The target is the archaeal translation initiation factor IF-2 subunit beta.

Target sequence: MDEKDYAKMLDSAIEQLPEVSDKTERFEMPVLKVLIIGNKTEIVNFSAASKHIRRDDKELLKYMSKELATFGELSGGKASFIGKFGSIAINDKFKKYVNSFVLCNECGKPDTSVVKSARQEFLKCEACGAKRPIAKS

Starting binder: SRLRVERFFRYLVRKYGKQYEVDIAEMLDALVKEPTRRTARRIAKMIEPEQYPILLDVVLFILNQ

Structure prediction before any mutation:
């Protein structure tokens, strides 16, 4: 067989592999891009990352400001926080947010929303219908 | 199983030659750990077309697990 035949057969075989999860799409965690500028830390792709996880960037800003114990603000799709924070620390806190408030524990999809019932908040999955209680942000 | 994977690794090294031993090990390790289209496509982008028969054999092995 020549290279064309192998390329075609390889593509066909790859199509038989599952996506990250046949029951649920594997979520690709976006990586926050961090720059330290003077006494501030800038997250260049902040609003793009918020869109990827299907959340309001104001809500993500509120969470990150609380976790970093500092003042943050949005401008031009970027977030700026007072203080010097490295990429590892920033992305660890972002991962915690996504795992706690975005991903469904049953199917792993980010297709979720926060719903309130009585005095509790729940994470409702629009893909599989699962619900779980969450702590208020 | 681990034994099946190790036997298949040795088979591929024998079939394609020792010059591909590291590539074969990396393909198997990645696809045994994460047997998805994304992983296989990432590998396909990183190899030369002459290695496509190797990746095909690995993918077919994974599909028969």

The structures and effects on binding described here all come from computation, and none has been tested at the bench.

The first mutant is A30V/R42M. Neither Ala30, in the binder's second helix, nor Arg42, in its third, keeps any steady contact with the target. Following A30V/R42M, the complex shows improved predicted binding, and this becomes the parent sequence. Both new side chains rest against target Asp92, Met42 also reaches target Lys95, and binder Met27 now meets target Ile88. The added nonpolar contact probably helps, though the credit belongs to the pair.

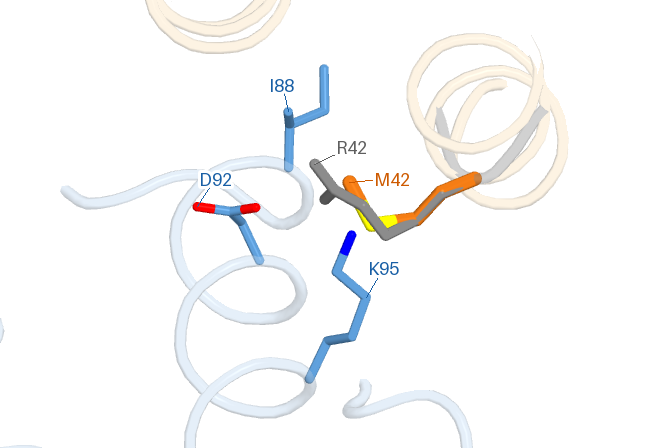
R42M near target Ile88, Asp92 and Lys95, with the old binder overlaid on the new pose; in the close-ups, old side chains are gray, new ones orange and target residues blue. Each close-up shows one of several predicted models, with close polar atoms joined by dashes; the text goes by what most predictions agree on, which may be fewer bonds.

T36L changes a binder loop threonine that lies against target Val20. What T36L does, basically, is reduce predicted binding. The model can no longer place the binder with confidence. Leucine is longer and has no hydroxyl, so it may suit this turn poorly.

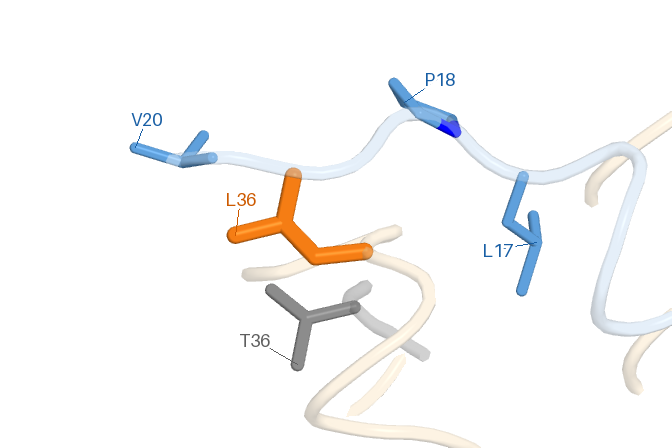
T36L beside target Leu17, Pro18 and Val20.

In the binder's fourth helix, P53Q replaces a proline that sits against target Tyr6. The P53Q variant is expected to keep roughly the affinity of the parent sequence, and is not carried forward. Glutamine preserves the contact and adds a hydrogen bond to Tyr6. An exposed hydrogen bond often earns little, since water is an equally good partner.

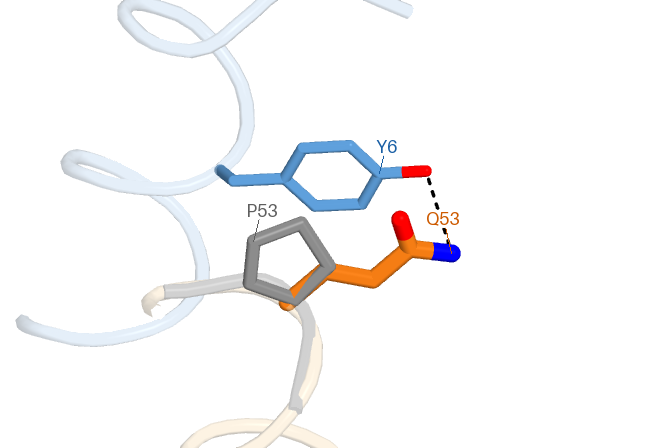
P53Q next to target Tyr6.

Next comes E26D/M42A. Binder Glu26, in the second helix, hydrogen bonds to the backbone of target Gly86, Ile88 and Ala89, while Met42 touches target Asp92 and Lys95. Following E26D/M42A, modeled binding is essentially unchanged, and the parent sequence stays. The shorter Asp26 only touches Ile88, and Ala42 loses contact. A new salt bridge from binder Glu34 to target Lys95, and contact between binder Met46 and Ile88, may make up the difference.

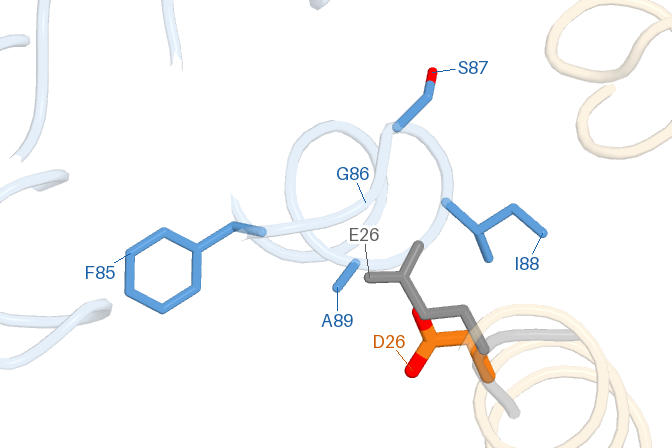
E26D beside the target stretch from Phe85 to Ala89.

M46K/Y52E puts charges in place of binder Met46, which touches target Asn91 from the third helix, and Tyr52, which lies on target Ala7 and Leu10 from the fourth. What the pair does is weaken predicted binding. The binder shifts, Lys46 finds no steady partner, and binder Glu26 loses its bond to target Gly86. Glu52 still reaches Ala7 and Leu10, but a carboxylate is probably a poorer cover for them than an aromatic ring.

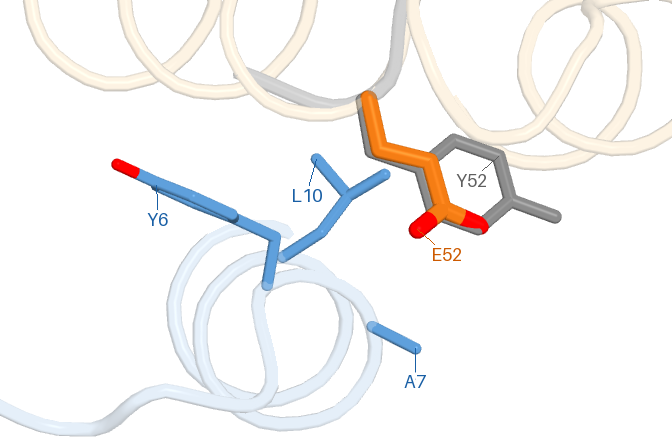
Y52E near target Tyr6, Ala7 and Leu10, with the old binder overlaid on the new pose.

P35F/A40F introduces two aromatic rings. Binder Pro35, in a loop, only grazes target Leu17 and Pro18, and Ala40, in the third helix, sits against target Ile14. This variant is predicted to lose a great deal of affinity. No reliable pose emerges. There may be no room for a ring where alanine met Ile14, although removing the proline could also unsettle the loop.

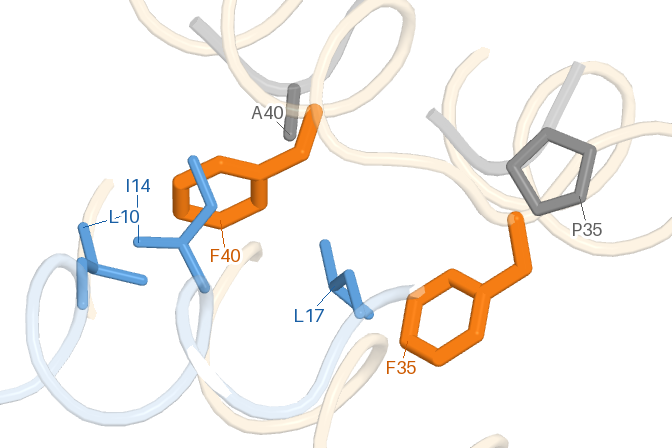
A40F and P35F with target Leu10, Ile14 and Leu17.

E26N/R37N alters the binder's backbone-binding Glu26 along with Arg37, at the start of the third helix. That arginine lies along target Ile14 and Leu17, hydrogen bonds to the backbone of Glu15 and Leu17, and forms salt bridges with target Glu15 and Glu19. Following E26N/R37N, the complex shows impaired binding in the model. Asn26 lets go of the target, while Asn37 keeps some contact and bonds to the Ile14 backbone but cannot form salt bridges. Lost reach and charge are the likely cost.

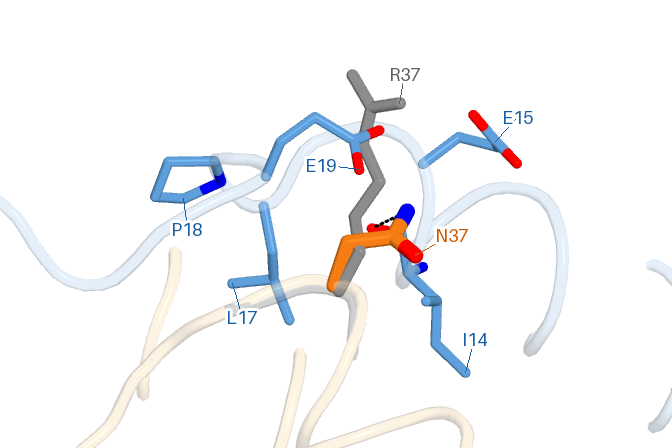
R37N along target Ile14 to Glu19, with the old binder overlaid on the new pose.

In V22F/E34P, the binder gives up Val22, a second-helix residue that brushes target Ile36 and Gly86, and Glu34, a loop residue close to the like charge of target Asp92. The effect is to lower predicted binding. Neither replacement makes steady contact, and binder Met27 slips off target Ile88. A bulky ring or a stiffened loop could be responsible.

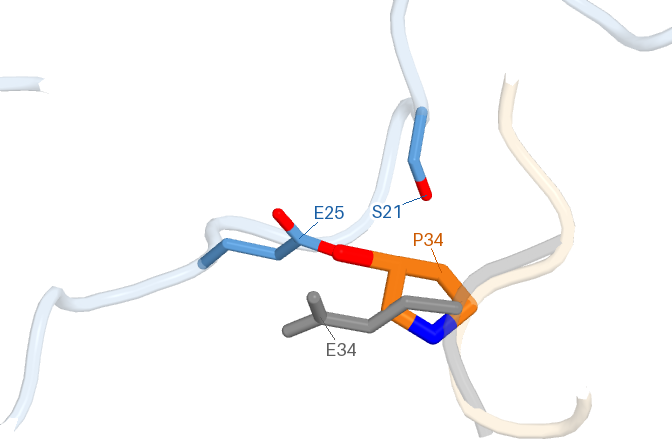
E34P with target Ser21 and Glu25, the old binder overlaid on the new pose.

T36A/M42I trims binder Thr36, the neighbor of target Val20, and swaps out Met42, which touches target Asp92 and Lys95. The T36A/M42I variant is expected to lose affinity. Ala36 still meets Val20, but Ile42 has no steady contact, and binder Met27 and Val30 come away from target Ile88 and Asp92. The branched isoleucine may fit awkwardly, though the missing threonine could matter too.

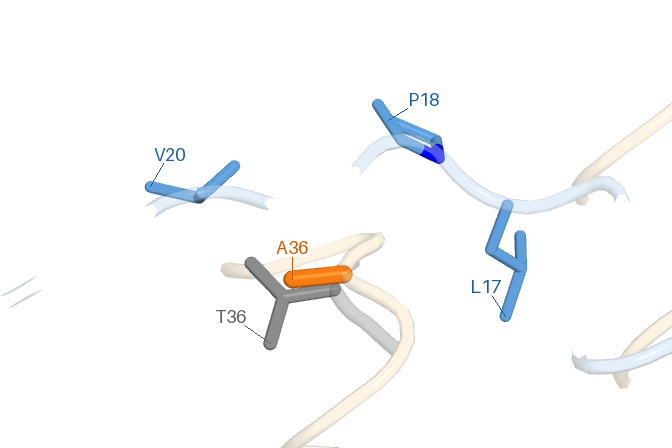
T36A beside target Leu17, Pro18 and Val20.

R37E/L55N reverses the charge of binder Arg37, partner to target Glu15 and Glu19, and puts a polar group in place of Leu55, which touches target Leu10 from the fourth helix. Following these changes, predicted binding falls sharply. The binder has no dependable placement. Repulsion from the target's glutamates and the loss of a hydrophobic contact are both plausible causes.

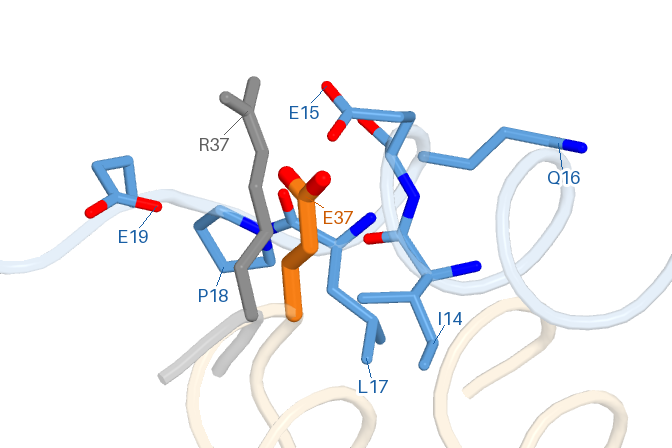
R37E near target Ile14 to Glu19, with the mutant overlaid on the earlier design's pose.

E34K turns binder Glu34 positive where it sits near the negative target Asp92. What E34K does is reduce predicted binding. Lys34 forms no steady salt bridge, and binder Val30 and Met42 both leave Asp92. Target Lys95 and Lys96 are also nearby, so a positive charge may be less welcome than Asp92 alone suggests.

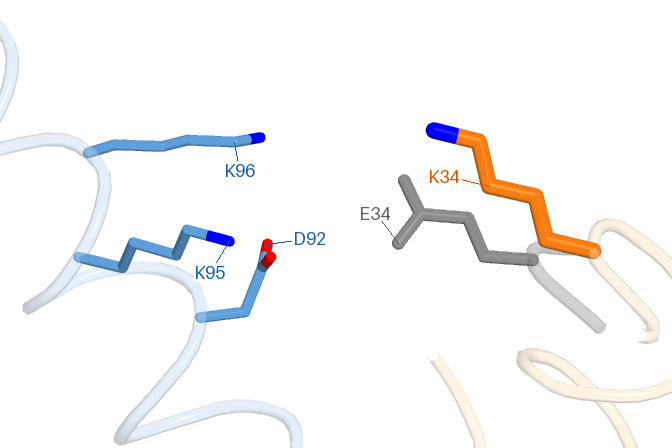
E34K with target Asp92, Lys95 and Lys96.

E34W replaces the same binder glutamate, near target Asp92, with a large neutral ring. This variant is predicted to lose affinity. Trp34 finds no lasting partner, and Val30 and Met42 again part from Asp92. Since lysine and tryptophan have similar effects, losing the glutamate may be what matters, perhaps because it complements the target's lysines.

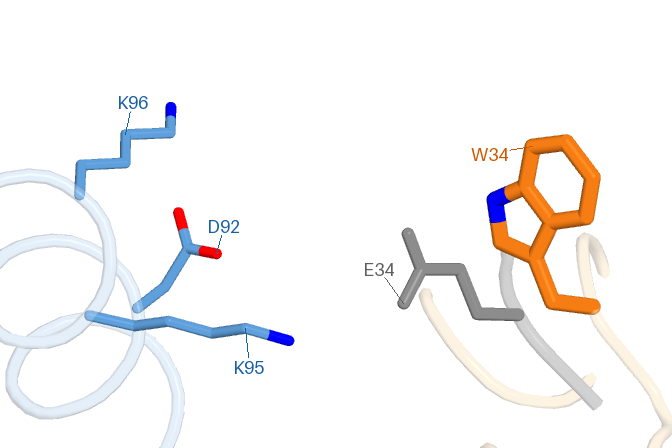
E34W with target Asp92, Lys95 and Lys96.

E50D/L55I makes two conservative changes in the binder's fourth helix, where Glu50 skims target Glu3 and Leu55 rests on target Leu10. Following E50D/L55I, computed binding is weaker. Asp50 makes no steady contact and Ile55 still touches Leu10, so the contacts explain little. Both replacements generally favor helices less than the originals do, which might contribute.

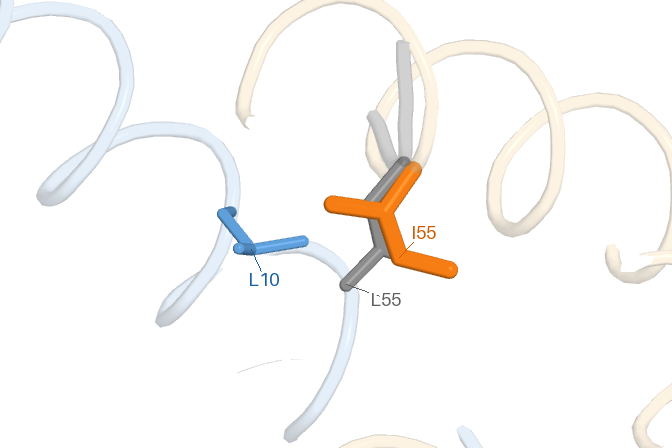
L55I against target Leu10.

K18E/V22I changes binder Lys18, a loop residue with no steady target contact, and Val22, which lightly touches target Ile36 and Gly86. What this pair does is boost predicted binding, and it becomes the parent sequence. Ile22 settles against target Lys84, and binder Met46 gains contact with target Val31. Slightly more bulk may improve the fit, but Glu18, though still out of contact, could help through its charge.

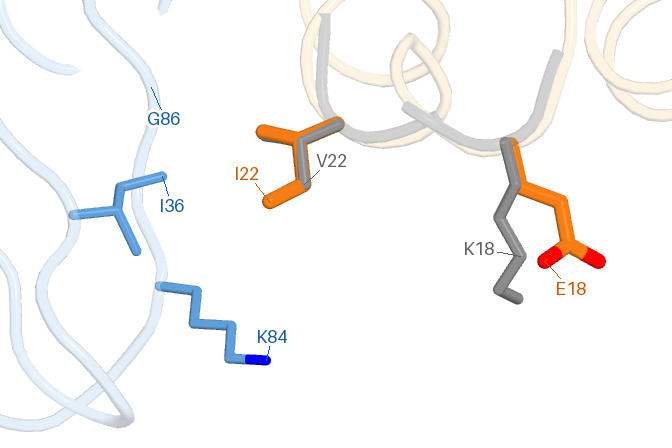
V22I and K18E with target Ile36, Lys84 and Gly86.

R38Q/I43F acts on the binder's third helix. Arg38 forms a salt bridge with target Asp22, hydrogen bonds to Thr24 and touches Glu25, but also sits near the positive target Lys95. Ile43 rests on target Ile88. The R38Q/I43F variant is expected to lose much of its affinity. Gln38 touches only target Val20, Phe43 has no steady partner, and binder Glu26 and Met27 lose contact with Gly86 and Ile88, respectively. The ring may disrupt this patch, though the glutamine could share the blame.

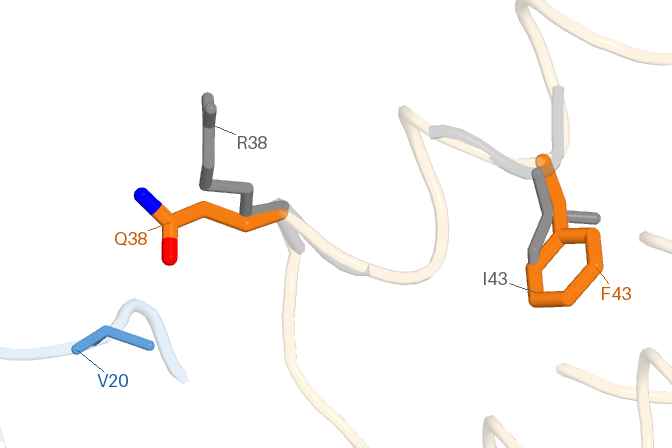
R38Q near target Val20, with the old binder overlaid on the new pose.

M46R/L56F replaces binder Met46, now against target Val31, Ile88 and Asn91, and Leu56, which fits against target Tyr6, Met9 and Leu10 from the fourth helix. Following M46R/L56F, the complex shows severely impaired predicted binding. The model settles on no clear pose. Arginine brings charge to a largely nonpolar spot and phenylalanine may crowd the target helix; either could be enough.

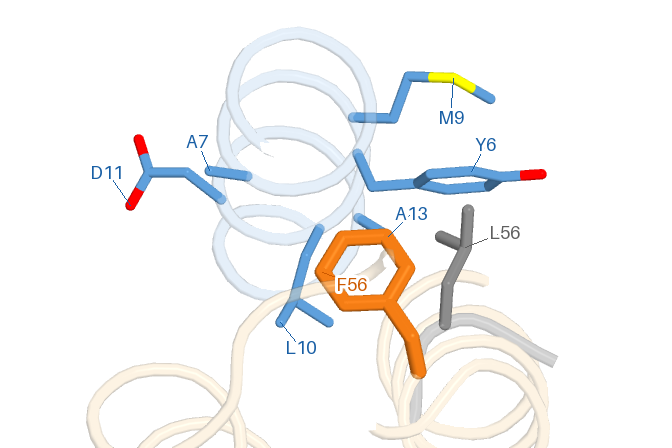
L56F near target Tyr6, Met9, Leu10 and Ala13, with the mutant overlaid on the earlier design's pose.

R38S shortens binder Arg38, removing both its salt bridge to target Asp22 and its positive charge near target Lys95. What R38S does is greatly strengthen predicted binding, making this the parent sequence. Ser38 hydrogen bonds to target Asp22, Glu25 and Lys95, and binder Glu34 gains a salt bridge to target Lys96. A small hydroxyl can both donate and accept hydrogen bonds, which likely suits this mix of charges better than a long side chain does.

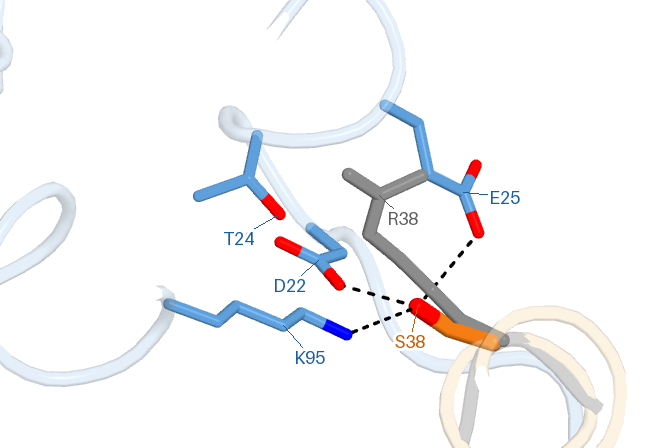
R38S among target Asp22, Thr24, Glu25 and Lys95.

S38R/P53K puts arginine back in place of binder Ser38, with its bonds to target Asp22, Glu25 and Lys95, and changes Pro53, beside target Tyr6, to lysine. This variant is predicted to lose affinity by a wide margin. Arg38 recovers its salt bridge to Asp22, but the serine's hydrogen bonds and the bridge from Glu34 to Lys96 disappear. Lys53 still touches Tyr6. Undoing R38S probably explains much of the drop.

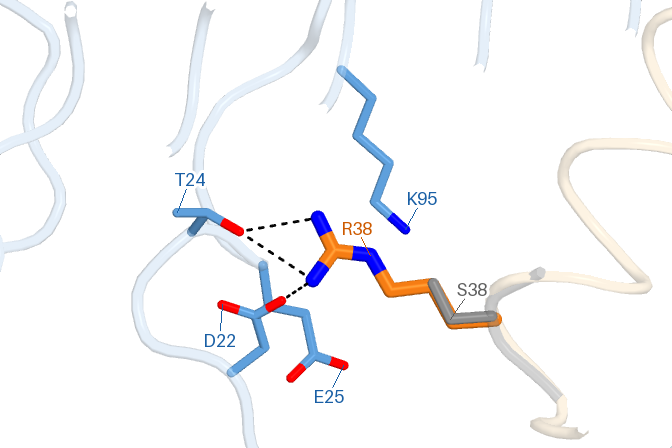
S38R among target Asp22, Thr24, Glu25 and Lys95.

L60V/L63R alters the end of the binder's fourth helix, where Leu60 grazes target Ala13 and Leu63 covers target Ala13, Gln16 and Leu17. Following L60V/L63R, modeled binding is much weaker. Val60 makes no steady contact, Arg63 touches only Gln16, and the Glu34 bridge to Lys96 is lost. Uncovering the hydrophobic face of the target helix is a likely cause.

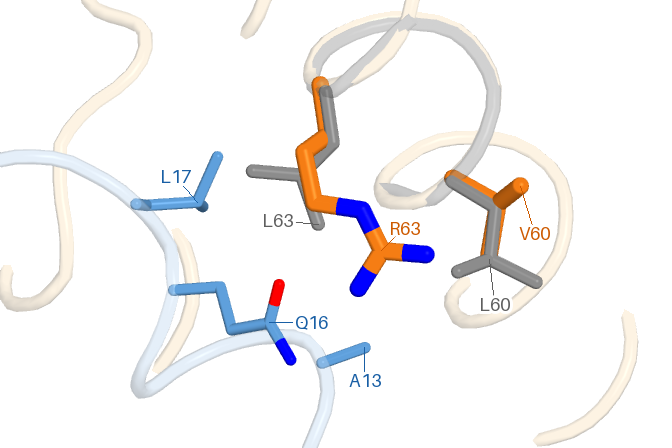
L63R and L60V near target Ala13, Gln16 and Leu17, with the old binder overlaid on the new pose.

The best design overall carries K18E/V22I/A30V/R38S/R42M. It has a confidently modeled interface and is predicted to bind far better than the starting binder.

Best sequence: SRLRVERFFRYLVRKYGEQYEIDIAEMLDVLVKEPTRSTARMIAKMIEPEQYPILLDVVLFILNQ

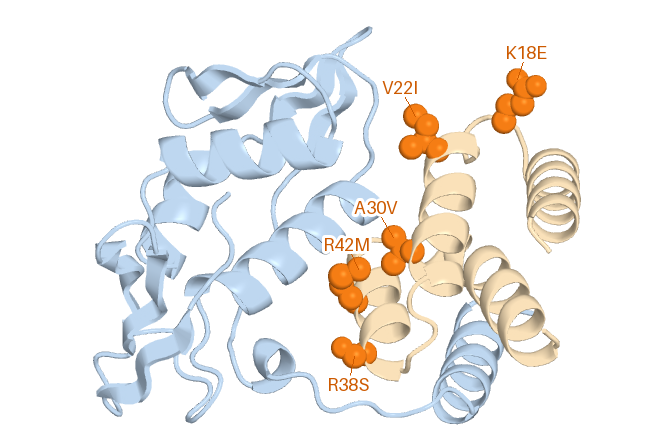
The whole final complex, with the target in pale blue, the binder in pale orange and the side chains that differ from the start as orange spheres.

The predictions favor a binder that covers the target's first helix, from Tyr6 to Leu17, with well-fitted hydrophobic side chains: Tyr52, Leu55, Leu56, Val59 and Leu63, plus a small Ala40 against target Ile14. Binder position 53 accepts proline or glutamine. Where that target helix ends, they favor binder Arg37, whose length and charge suit the exposed backbone and Glu19, with Thr36 beside target Val20.

Around target Val31, Ile88 and Asp92, the favored binder residues are the nonpolar Met27, Val30, Ile43 and Met46. Glu26 bonds to the target backbone and Met42 adds contact, although shortening both together is tolerated. Ile22 and Glu18 are favored as a pair. The clearest single preference is for serine at binder position 38, among target Asp22, Glu25 and Lys95, and nearby Glu34 is worth keeping for target Lys96 despite its closeness to Asp92.

The predictions argue against leucine at binder position 36, arginine at 38, and lysine or tryptophan at 34. With less certainty, because these changes come in pairs, they also argue against removing the positive charge at 37, putting charged or polar groups on the hydrophobic contacts, and introducing phenylalanine where a smaller residue already fits.